# Side-chain replacements in a minibinder against an Lrp/AsnC domain

The binder covers a face of its target built from β-strands, with hydrophobic and polar side chains lying side by side. It also reaches an adjoining loop and the acidic C-terminal tail. The target is an Lrp/AsnC ligand binding domain-containing protein from Nitrosopumilus sp., possibly one domain of it, and the binder is a 93-residue miniprotein.

Target sequence: MIGSFVLLNCKKNREKEVMMQLKKIPEIKEIQCLTGPYDILIKVESPTIEELNETITWKIRKISDVRTTYTLKINEEATDCKDDN

Starting binder: SPNYVNIEANVDVDEEFVKEIREAVREVEKEEGVKIRVTVRRTKKGKTIIRIKEGKNTLILRFRGKTISIEPSDYFLMFKIFAAVISVILSHQ

Computed backbone of the complex, before any changes:
């Protein structure tokens, strides 16, 4: 399974409706309301990168009250996060 | 191998930022009924590392110029802490 996080902005006062529609999408494993410049954080899991991108494009972005999305890529540790001691 | 997320944000890691992290984490403590410890350390290069610990799980924030790396020990178990941290970081852009 491959995963990513997606930040969502919703139309004003439509967050609950977006939450209800997100819960119908089986690829979404975690949903959390946020404060600040984004309204919702989700975790999405799929078997392949292609399926993951299709879920974001065709299931999440097509929710009518979703204004914008921002995908946070999960990276493997190999380099830049190491040894700031 | 541990995984991480990078966020591009121009954040001044000062006492106010650390206070906001502690406050957001405290709200997760209350909501989930758990104990969470926040420690702040500076490397010998003068960079700040924030470590957030709940039980055996640890989330580490590393600040590298305009890039912030977030390393939870488990994305599922620490999802609410991860979300709280992201909210604070993105509010400081």
């Amino acid at each position: 399974m491959i995963g990513s996080f997606v930040l969502l902005n919703c139309k004003k006062n439509r967050e609950k409706e977006v939450m209800m529609q997100l819960k119908k999408i089986p690829e979404i494993k975690e949903i959390q309301c946020l404060t600040g410049p984004y309204d919702i954080l989700i975790k999405v899991e799929s078997p392949t990168i292609e399926e993951l991108n299709e879920t974001i494009t065709w299931k999440i972005r097509k929710i009518s009250d979703v204004r914008t999305t921002y995908t946070l890529k999960i990276n493997e540790e190999a380099t830049d996060c190491k040894d700031d001691n | 191998s541990p995984n991480y997320v990078n966020i591009e944000a121009n954040v001044d890691v000062d006492e106010e930022f650390v206070k906001e992290i502690r406050e957001a984490v405290r709200e997760v403590e209350k909501e989930e009924g758990v104990k969470i410890r926040v420690t702040v350390r500076r490397t010998k290069k003068g960079k700040t590392i924030i470590r957030i610990k709940e039980g055996k799980n640890t989330l580490i924030l590393r600040f590298r110029g305009k890039t912030i790396s977030i390393e939870p020990s488990d994305y599922f178990l620490m999802f609410k802490i991860f979300a709280a941290v992201i909210s604070v970081i993105l509010s400081h852009q």

All structures and effects on binding described here are computed, not measured. Each mutant is made from the best design so far and compared with it, and replacements are always in the binder.

## N3E + Y75N

Binder N3, in the first strand, rests against target I74, while binder Y75, in a loop, touches target F5 and I74. Replacing both is predicted to boost binding, and the pair is carried forward.

E3 keeps the I74 contact despite lying near the like-charged target E76, and binder N75 has no steady partner. Elsewhere, binder R41 and I49 engage target D84, and binder K45 forms a salt bridge with target D83. A better hold on the tail may explain the gain, but neither replacement can be credited alone.

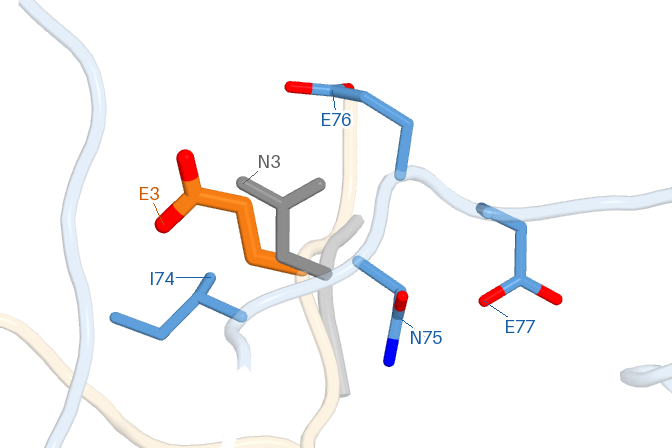
N3E beside target I74 to E77, with the old side chain gray, the new one orange and target residues blue. Dashes in these pictures mark polar contacts in a single prediction; the text follows the consensus of the predictions, so the two can differ.

## Y4D

Binder Y4 forms a backbone hydrogen bond with target N75 and lies against target N75, E76, E77 and C81. With aspartate here, the modelled interface deteriorates.

The backbone bond survives, but the packing disappears. Aspartate is probably too short to stand in for the ring, and its charge is a poor match for an acidic tail.

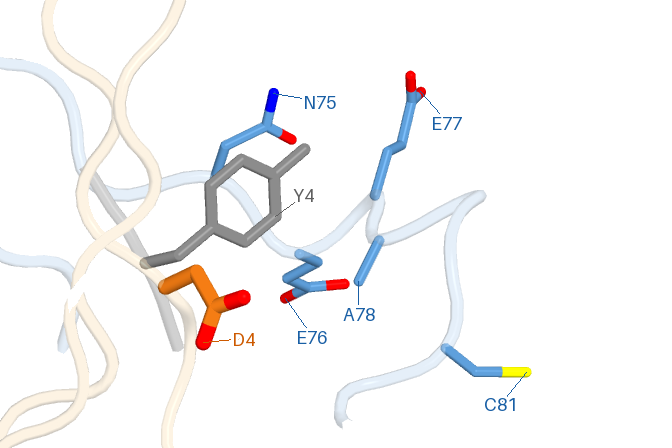
Y4D beside target N75, E76, E77 and C81.

## Y4L + I49N

This mutant replaces the same tyrosine along with binder I49, a third-strand residue touching target D84. It is disfavored by the calculation.

L4 retains the backbone bond but packs only against target C81, and N49 merely grazes target D83. Both leucine and aspartate cover less of the tail than tyrosine, which suggests that a broad ring is useful, although I49N may share the cost.

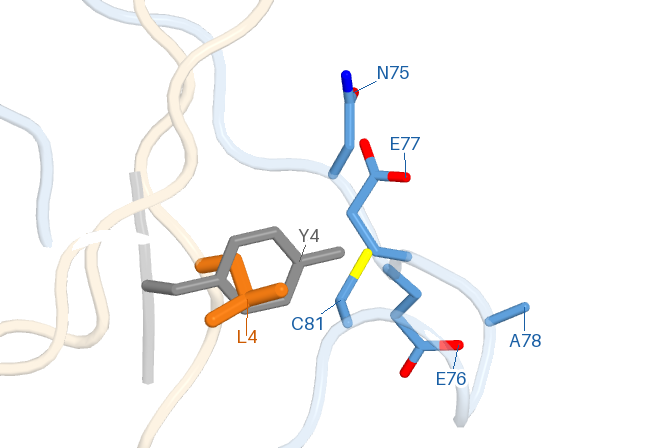
Y4L with target N75 to A78 and C81.

## V5L + L90I

Binder V5, in the first strand, contacts target F5 and I74; binder L90, in the second helix, contacts target L7, P37 and Y38. Together, the replacements are predicted to diminish binding greatly.

L5 keeps its partners, while I90 trades target P37 for Y70. Binder E3 and Y4 lose packing along the tail. Changes in size and branching may shift the binder even when hydrophobic character is preserved.

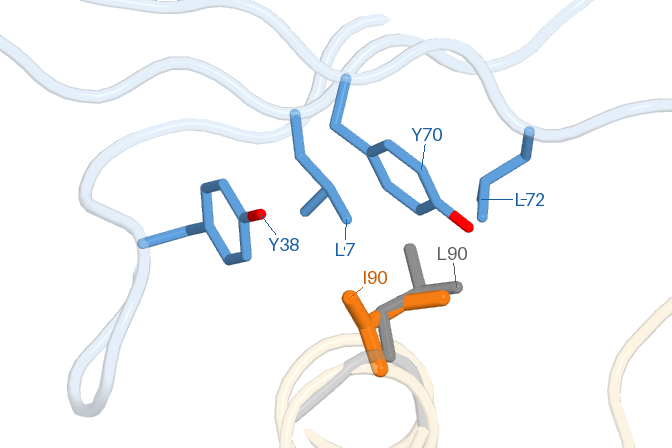
L90I near target L7, Y38, Y70 and L72, with the old binder laid onto the new pose.

## V5E + K45Q

Here the valine touching target F5 and I74 becomes glutamate, and the loop lysine paired with target D83 becomes glutamine. The calculation strongly disfavors the combination.

No reliable binding pose emerges, so the new contacts are unknown. Burying a carboxylate among hydrophobic groups is a likely cost, and glutamine cannot maintain the salt bridge.

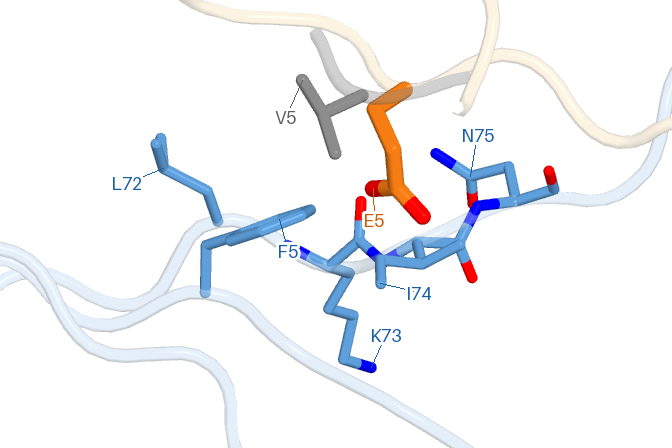
V5E laid onto the earlier design's pose, near target F5, L72 and I74.

## F82M + A83K

In the binder's second helix, F82 lies against target F5 and L41, and A83 meets target Q32. The modelled interface deteriorates sharply when both are replaced.

The binder can no longer be placed with confidence. Methionine gives up a flat aromatic surface, and lysine may be too long for the space alanine occupies; either could be responsible.

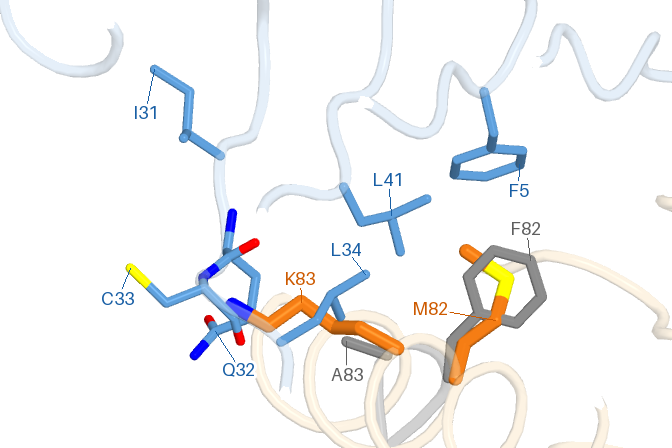
F82M and A83K laid onto the earlier design's pose, near target F5, Q32, L34 and L41.

## I86R

Binder I86, a turn farther along the helix, only brushes target L7 and L72. Arginine at this position is predicted to diminish binding severely.

The pose becomes uncertain from this replacement alone. Although its contacts are light, position 86 faces hydrophobic strand residues that probably cannot accommodate a long, charged side chain.

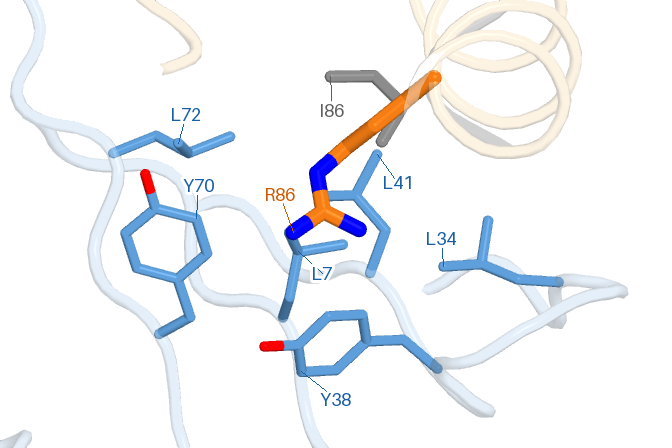
I86R laid onto the earlier design's pose, among target L7, Y38, L41 and L72.

## Y4Q + A83Y

Binder Y4 lies along the target's tail, and binder A83 sits against target Q32. Changing them to glutamine and tyrosine is heavily disfavored by the calculation.

There is no dependable complex to inspect. Losing the ring at position 4 plausibly costs packing again, while adding one at 83 may push the helix away from the target.

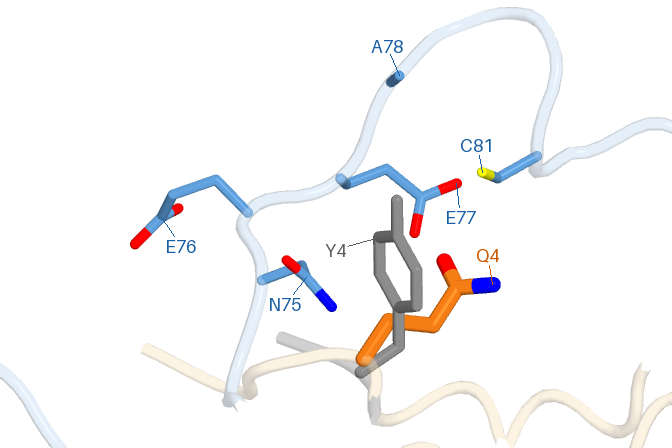
Y4Q laid onto the earlier design's pose, beside target N75 to A78 and C81.

## E71R + S87F

Binder E71, in the fifth strand, lies near the like-charged target E77. Binder S87, in the second helix, hydrogen-bonds to the backbone of target T35. The double replacement is predicted to diminish binding by a wide margin.

The binder's position is left unresolved. Arginine might relieve repulsion, but phenylalanine cannot supply the hydrogen bond and may crowd the target's loop. Their effects cannot be separated.

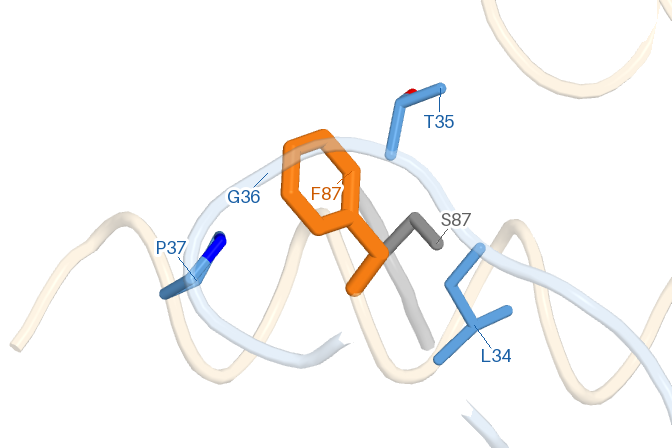
S87F beside target L34, T35, G36 and P37.

## F79H + I86Y

Binder F79 reaches from the second helix across target F5, E30, I31, Q32, L41 and I42, whereas binder I86 lightly touches target L7 and L72. In this mutant the modelled interface deteriorates drastically.

No trustworthy pose remains. Histidine, smaller and more polar, may fill the phenylalanine site poorly, and tyrosine may be too bulky at 86.

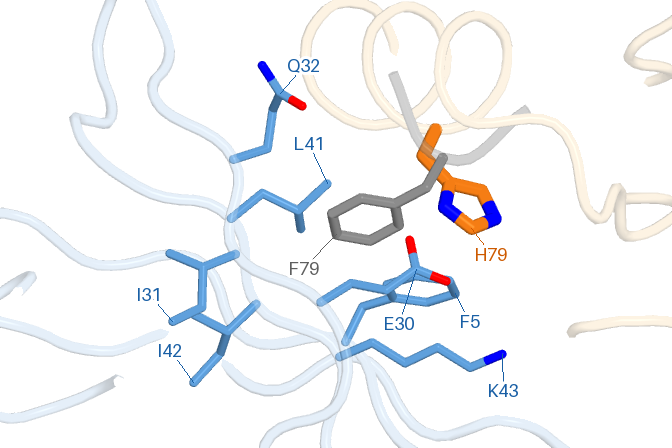
F79H among target F5, E30 to Q32 and L41 to K43.

## E3N + F76S

Binder E3, touching target I74 near the acidic E76, returns to asparagine. Binder F76, early in the second helix, skims target E30 and Q32 and becomes serine. The modelled interface improves, making this the best design so far.

N3 still touches target I74, and S76 hydrogen-bonds to target E30. Removing a repulsive charge and giving a carboxylate a polar partner could each contribute.

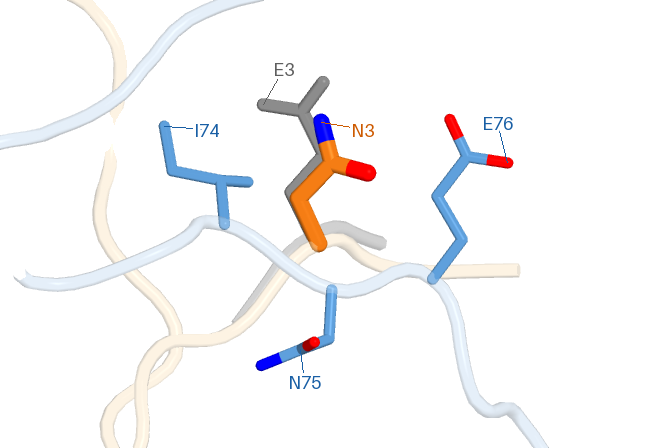
E3N beside target I74, N75 and E76.

## R51Q + A83I

Binder R51, in the third strand, forms a salt bridge with target D84, and binder A83 still meets target Q32. Replacing the two is strongly disfavored by the calculation.

The new contacts cannot be assigned reliably. Glutamine lacks the charge for the salt bridge, and β-branched isoleucine may obstruct the helix's close approach.

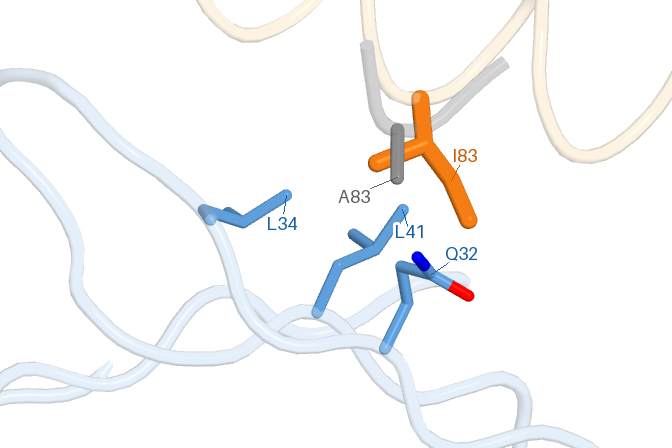
A83I near target Q32, L34 and L41.

## F79P + A83S

Binder F79 spans its broad site on the target's strands, now including K43, and shares target Q32 with binder A83. These replacements are predicted to diminish binding greatly.

The mutant has no well-defined pose. Proline removes the aromatic ring and may distort the helix, so the result says little about serine at 83 by itself.

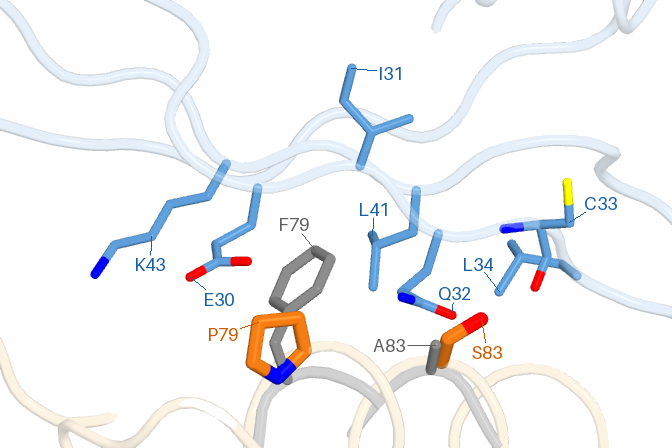
F79P and A83S laid onto the earlier design's pose, near target E30 to L34, L41 and K43.

## R64N + I86Y

In the best design so far, binder R64 in the fourth strand has no steady target partner, and binder I86 touches target L41. With asparagine and tyrosine in their places, the modelled interface deteriorates severely.

N64 likewise finds no partner. Y86 reaches target L7, L41 and L72, but binder L90 loses target L7, and binder Y4 loses its packing on target N75. The larger ring may gain contacts at the expense of other residues, although R64N could also matter.

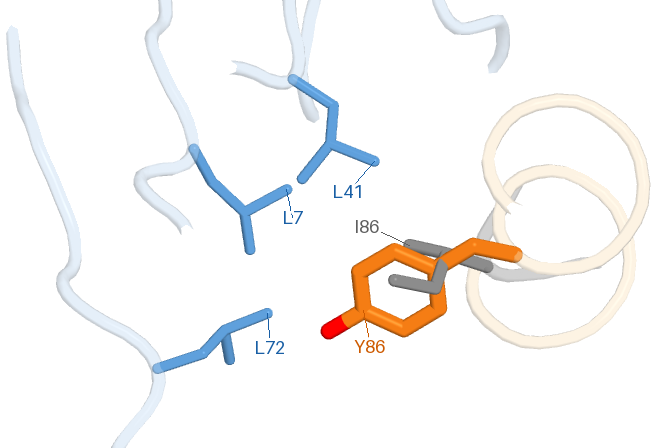
I86Y against target L7, L41 and L72.

## P72M

Binder P72, in the fifth strand, rests on target F5. Methionine here is favored by the calculation and is carried forward.

M72 touches the same ring. Elsewhere, binder N3 and N6 gain hydrogen bonds to target K43 and T79, respectively, and binder Y4 reaches target A78, while binder K80 leaves target Q32. Methionine supplies a flexible hydrophobic side chain and the backbone NH that proline lacks, which may let the binder's strands settle more favorably.

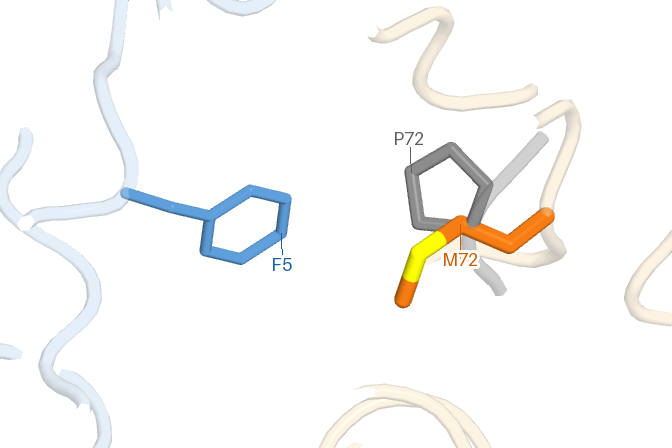
P72M against target F5.

## N75S

Binder N75, in the loop before the second helix, makes only glancing contact with target E30. Serine leaves predicted binding essentially unchanged, so asparagine stays.

S75 has no persistent target contact, suggesting that neither small polar residue contributes much directly.

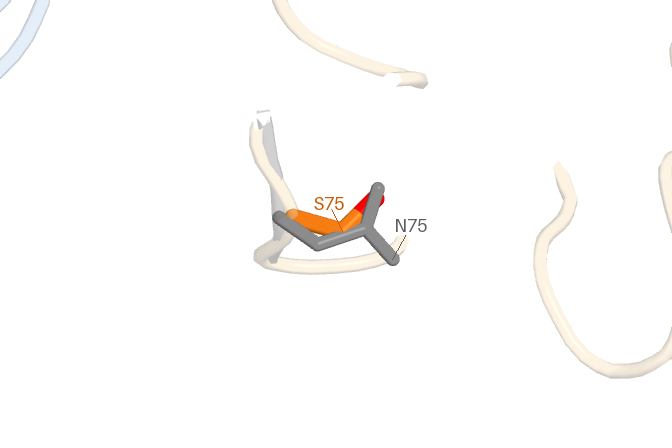
N75S, with no target residue close enough to be drawn.

## What this target wants from a binder

The best design overall carries P72M + Y75N + F76S, with position 3 back at its original asparagine. Its modelled interface is confident and greatly improved over the start.

Final binder: SPNYVNIEANVDVDEEFVKEIREAVREVEKEEGVKIRVTVRRTKKGKTIIRIKEGKNTLILRFRGKTISIEMSDNSLMFKIFAAVISVILSHQ

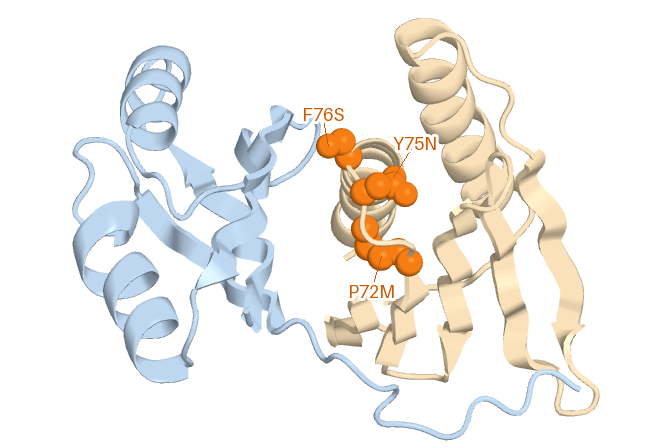
The final complex, with the target pale blue, the binder pale orange and side chains that differ from the start as orange spheres.

The predictions favor closely fitted hydrophobic side chains over the target's strands. Binder F79 and F82 cover target F5 and L41, binder I86 and L90 meet target L7, and binder V5 and M72 add packing on target F5. Alanine remains the preferred choice at binder position 83, though every alternative comes paired with another replacement.

Around this core, the predictions favor an aromatic ring at binder position 4, whose backbone pairs with the target's tail, and small hydrogen-bond donors at 76 and 87, facing target E30 and the T35 backbone. Binder R62 and R64 complement the acidic tail through salt bridges to target D84 and D80, while binder position 75 accepts either asparagine or serine.

The clearest things to avoid, according to single replacements, are aspartate at 4, arginine at 86 and proline at 72. With less certainty about individual causes, the paired mutants also argue against charge at 5, altered branching at 5 and 90, loss of phenylalanine at 79 or 82, and added bulk at 83, 86 or 87.